Designing a nanobody against a transporter-associated domain

The target was a transporter-associated domain-containing protein from Verrucomicrobiota, or possibly one domain of it. The site combined a helix, an acidic stretch running from loop into strand, and neighboring strands bearing both polar and hydrophobic side chains.

Target sequence: MDNIMAELVGDIHDEFDEEEETDFLRINQEEFVVEGGLSLNELSDHEPAIDLESGEVSTIGGYIVQQLGHLPDPGEKIEVEGFEAIVTSTDGRRIEQLRFVKLPEEVQEDHEVEAS

Starting nanobody: DVQLVESGGGLVQPGGSLRLSCAASGRTSDIFKVGWFRQAPGKAREFVVAINSDGNTNDAVSLEGRFTISRDNAKNTVYLQINSLRPEDTAVYYCASKTISTSPSSGKIVVKTYWGQGTLVTVSS

Every structure and outcome here was computed, and nothing was measured. Residues are numbered sequentially along each chain, not by an antibody scheme.

At the start, the nanobody's CDR3 loop paired its backbone with target E20 and T22, while binder R45 and K108 formed salt bridges with target E15 and E35, respectively. A script chose each mutation and applied it to the incumbent, the best design so far.

The first step was K33L in CDR1, where the lysine had no stable contact with the target. The mutant came out ahead in the prediction and became the incumbent. Leucine settled against M5 and L8 of the target helix, the pose shifted, and binder N52 and N58 reached target M5. A hydrophobic side chain probably suited this greasy patch better than a charged one.

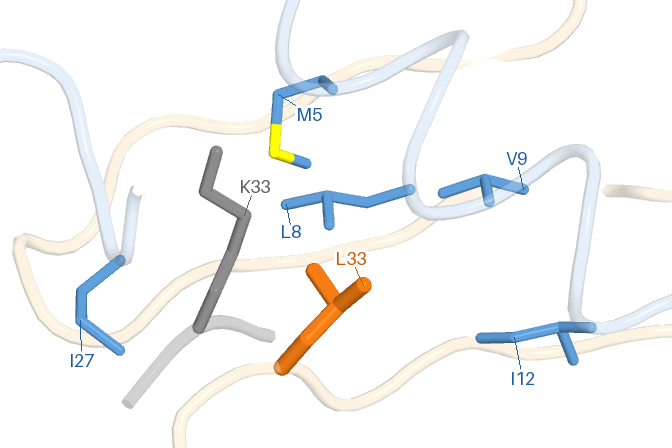
K33L, with the old side chain in gray, the new one in orange, and target M5, L8, V9, I12 and I27 in blue. The close-ups each come from a single predicted structure, whose polar contacts are dashed; the text goes by what most predictions agree on, which may be fewer bonds.

V111Y changed a CDR3 valine that paired with the backbone of target E20 and touched target L25. The modelled interaction got weaker, so valine stayed. Tyrosine preserved both contacts and added a hydrogen bond to E20, but binder T113 lost its backbone pairing with target E18. The bulky ring may have displaced the adjoining stretch.

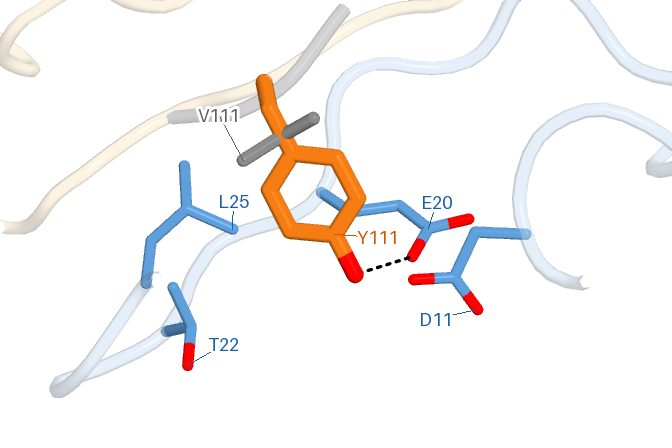
V111Y beside target D11, E20, T22 and L25.

Next came N56S, at a CDR2 asparagine that only grazed target M5 and Q29. The calculation favored it, and it joined K33L in the incumbent. Serine itself hardly met M5, but binder N52 gained hydrogen bonds to target N28 and the I27 backbone, as did binder S101 to target Q97. The benefit was probably indirect, through the way CDR2 settled.

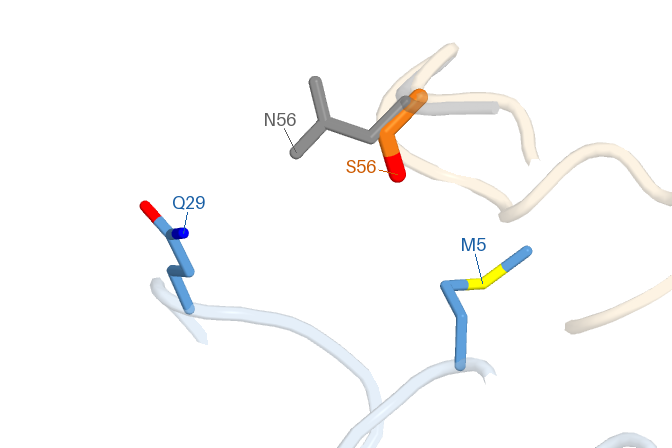
N56S near target M5 and Q29.

T113N replaced a CDR3 threonine that leaned on target I12 and paired with the E18 backbone. It was predicted to be neutral and was not kept. Asparagine held those contacts and hydrogen-bonded to the backbone of target D11, while binder W115 lost contacts along target E15 to D17. Gains and losses may have cancelled.

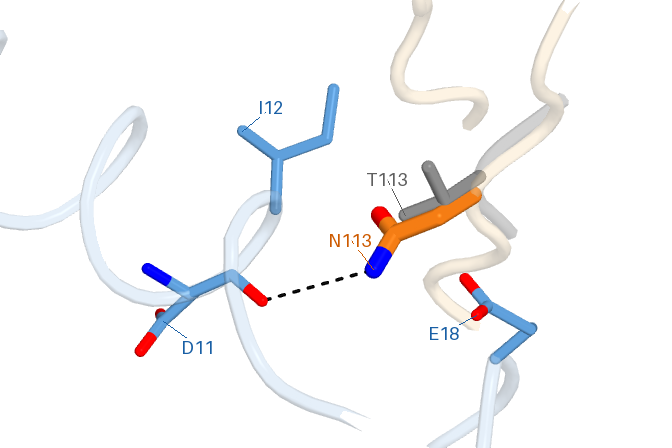
T113N with target D11, I12 and E18.

V110K put lysine where a CDR3 valine rested against target E19. The prediction was essentially unchanged, and the incumbent stood. Lysine touched E19 without forming a salt bridge, suggesting that simply placing a positive charge near acidic residues was not enough.

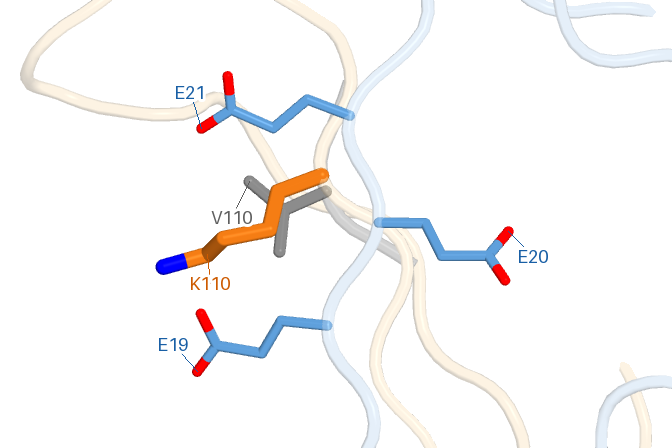
V110K alongside target E19, E20 and E21.

In CDR2, N52F replaced the asparagine that touched target M5 and hydrogen-bonded to target I27 and N28. This design came out behind in the prediction and was dropped. Phenylalanine lay against target M5 and L8, but its ring could not supply those hydrogen bonds, which were probably worth more than added hydrophobic contact.

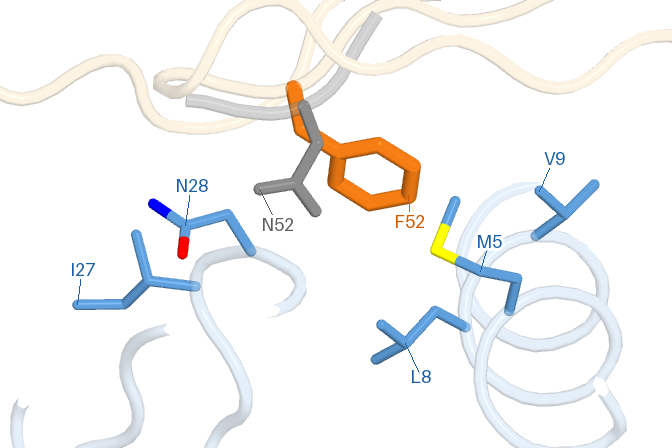
N52F among target M5, L8, I27 and N28.

L33K returned lysine to the place where leucine met target M5 and L8. It was predicted to be strongly deleterious, so leucine remained. Lysine again found no steady partner, the pose moved, and binder F32, F47 and N52 lost contacts with the target helix. The leucine apparently helped seat that whole side of the nanobody.

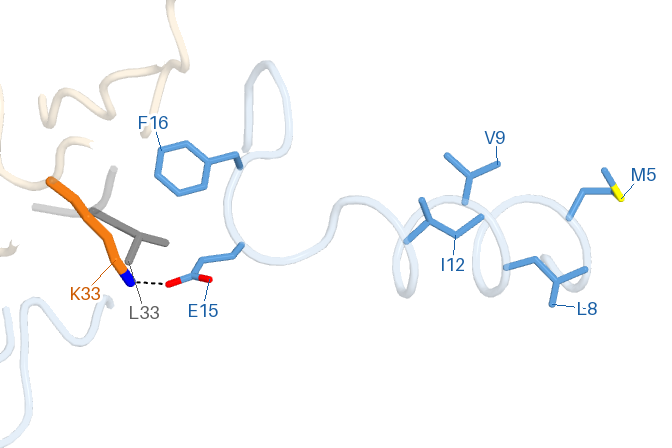
L33K with target M5, L8, V9 and I12.

S56I altered the CDR2 serine that just brushed target M5. The calculation disfavored it, and serine was retained. Isoleucine made equally little contact, and the hydrogen bonds from binder N52 and S101 that had arrived with serine disappeared. Since asparagine also trailed serine, small size seemed to matter here.

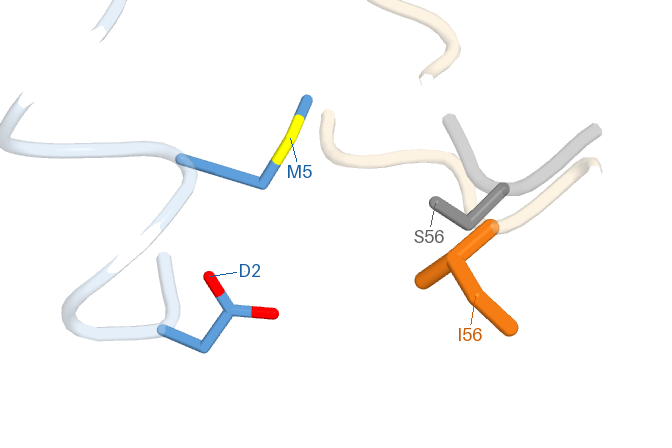
S56I near target D2 and M5.

K98F exchanged a CDR3 lysine lying against target I12 for phenylalanine. The modelled interaction weakened, and the mutation was discarded. The ring still touched I12, but binder N52 lost its hydrogen bonds and binder I100 parted from target I27. A rigid ring may have fitted less easily than lysine's flexible chain.

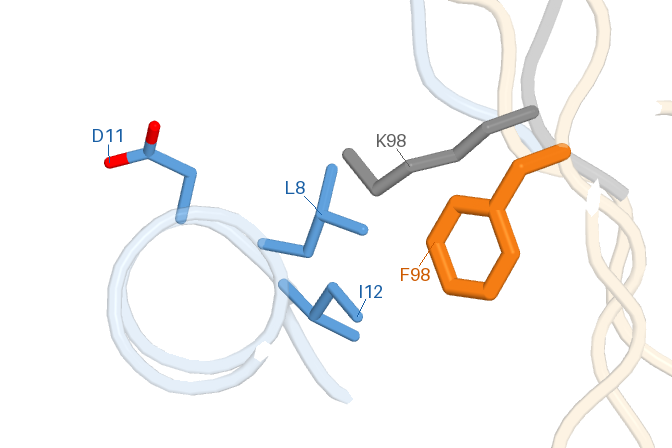
K98F beside target L8, D11 and I12.

L33V shortened the CDR1 leucine that contacted target M5 and L8. It came out far behind in the prediction and was set aside. Valine made no lasting target contact, and the hydrogen bonds of binder N52 vanished. Taken with the lysine results, this suggested that the position needed reach as well as hydrophobicity.

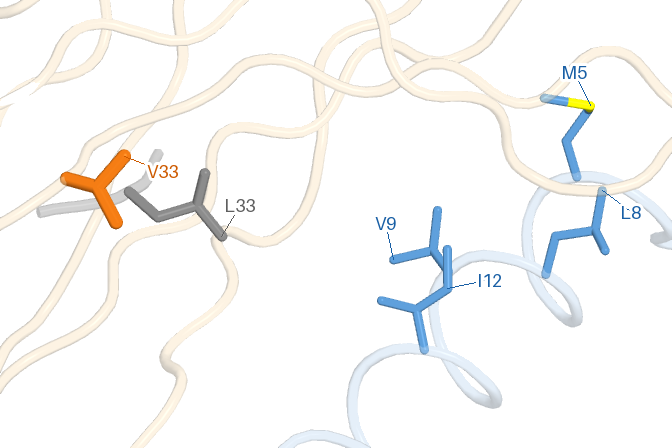
L33V with target M5, L8, V9 and I12.

V111R revisited the CDR3 valine next to target E20 and L25. The modelled interaction got much weaker, leaving the incumbent in place. Arginine kept the backbone pairing and formed salt bridges with target D11 and E20. Binder W115 lost contacts, but it had also done so in neutral steps, so the contacts did not readily explain the drop. As with tyrosine, bulk may have been the trouble.

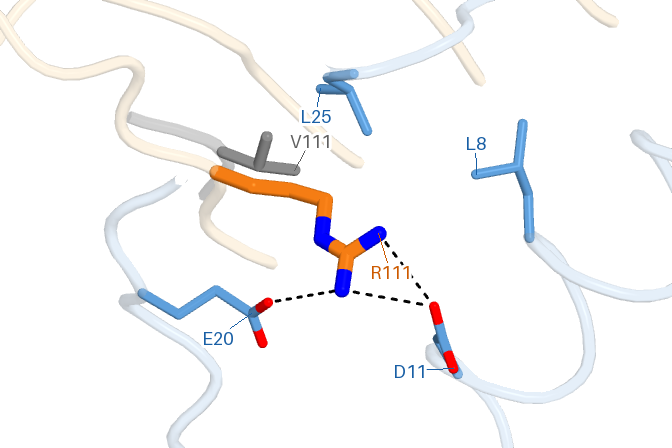
V111R among target L8, D11, E20 and L25.

S103Y replaced a CDR3 serine that hydrogen-bonded to target E21. Predicted to be deleterious, it went no further. Tyrosine only skimmed target E21 and E96, and binder S106 lost its own bond to E21. The short serines probably held their hydroxyls where the glutamate could use them.

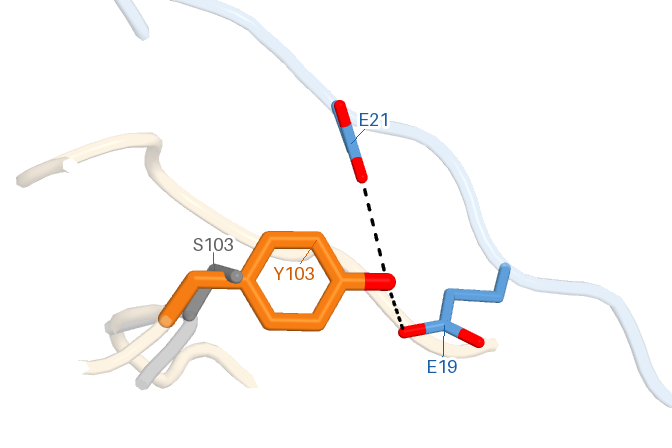
S103Y near target E19 and E21.

G107S added a side chain to a CDR3 glycine on the fringe of target E35 and E96. The calculation showed no clear preference, so glycine stayed. Serine hydrogen-bonded to E96, but such a bond may do little more than replace one made with water.

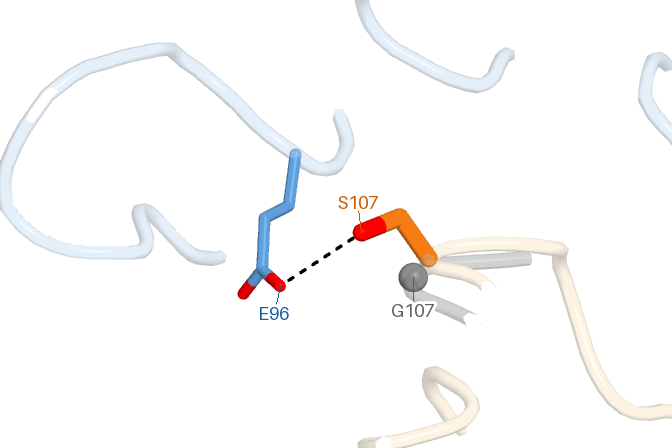
G107S beside target E96.

I109Y changed a CDR3 isoleucine that paired with the backbone of target T22 and nestled among target D23, F24, V33, V34 and Q97. It was heavily disfavored by the calculation and not adopted. Tyrosine kept the pairing and hydrogen-bonded to the backbone of target L98, but gave up D23 and F24. The ring was probably too large to sit as isoleucine had.

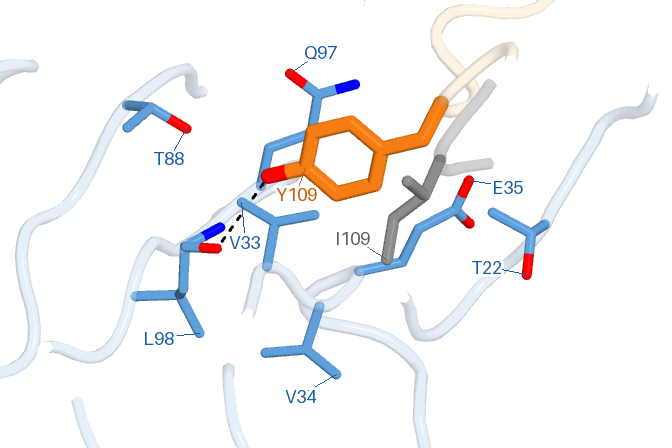
I109Y among target T22, V33, V34, Q97 and L98.

I109L tried isoleucine's isomer in that pocket by target F24 and V33. The mutant fell behind in the prediction, and isoleucine remained. Leucine retained the same partners and added target E35, yet binder I100, T102 and S103 each lost contacts. Different branching may have nudged the rest of the loop.

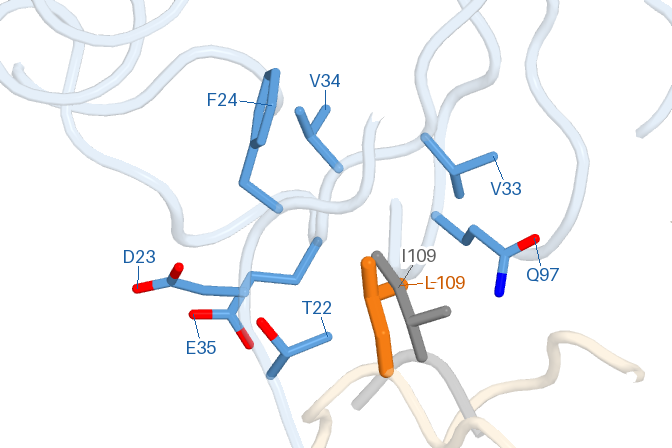
I109L among target T22, F24, V33, V34 and E35.

F32L removed the CDR1 ring that spanned target L8, L25 and I27. The modelled interaction became far weaker, so phenylalanine was kept. Leucine reached only I27, suggesting that the broad ring was needed to bridge the target's helix and strand.

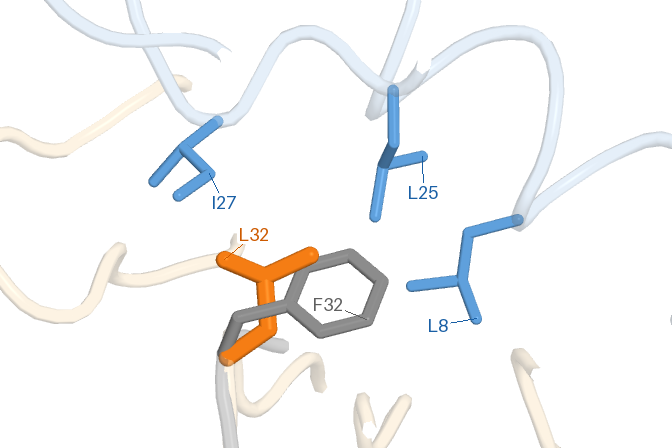
F32L with target L8, L25 and I27.

The best design overall carried K33L and N56S. It came out far ahead of the start in the prediction, with moderate confidence in its modelled interface.

Final nanobody: DVQLVESGGGLVQPGGSLRLSCAASGRTSDIFLVGWFRQAPGKAREFVVAINSDGSTNDAVSLEGRFTISRDNAKNTVYLQINSLRPEDTAVYYCASKTISTSPSSGKIVVKTYWGQGTLVTVSS

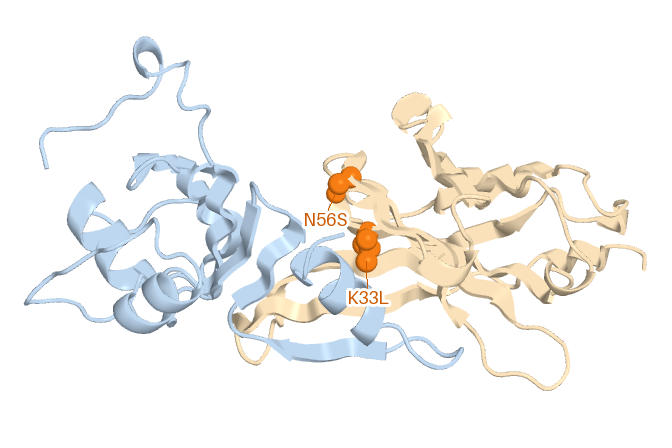
The final complex, with the target in pale blue, the binder in pale orange, and the K33L and N56S side chains as orange spheres.

Against this target, the predictions favored well-fitted hydrophobic side chains: binder L33 on target M5 and L8, binder F32 between helix and strand, and binder I109 in the pocket by target F24 and V33. They also favored a CDR3 whose backbone paired with target E18, E20 and T22, with a compact valine at binder position 111. Among the binder's polar residues, they preferred N52 for its bonds to target I27 and N28, S103 for target E21, and a small serine at 56.

The changes to avoid in the binder were lysine or valine at 33, leucine at 32 or 109, isoleucine at 56, arginine at 111, and aromatic rings at 52, 98, 103, 109 and 111. Positions 107, 110 and 113 tolerated the polar replacements tried. Acidic as the site was, added positive charge brought no predicted gain, and shape appeared to count for more.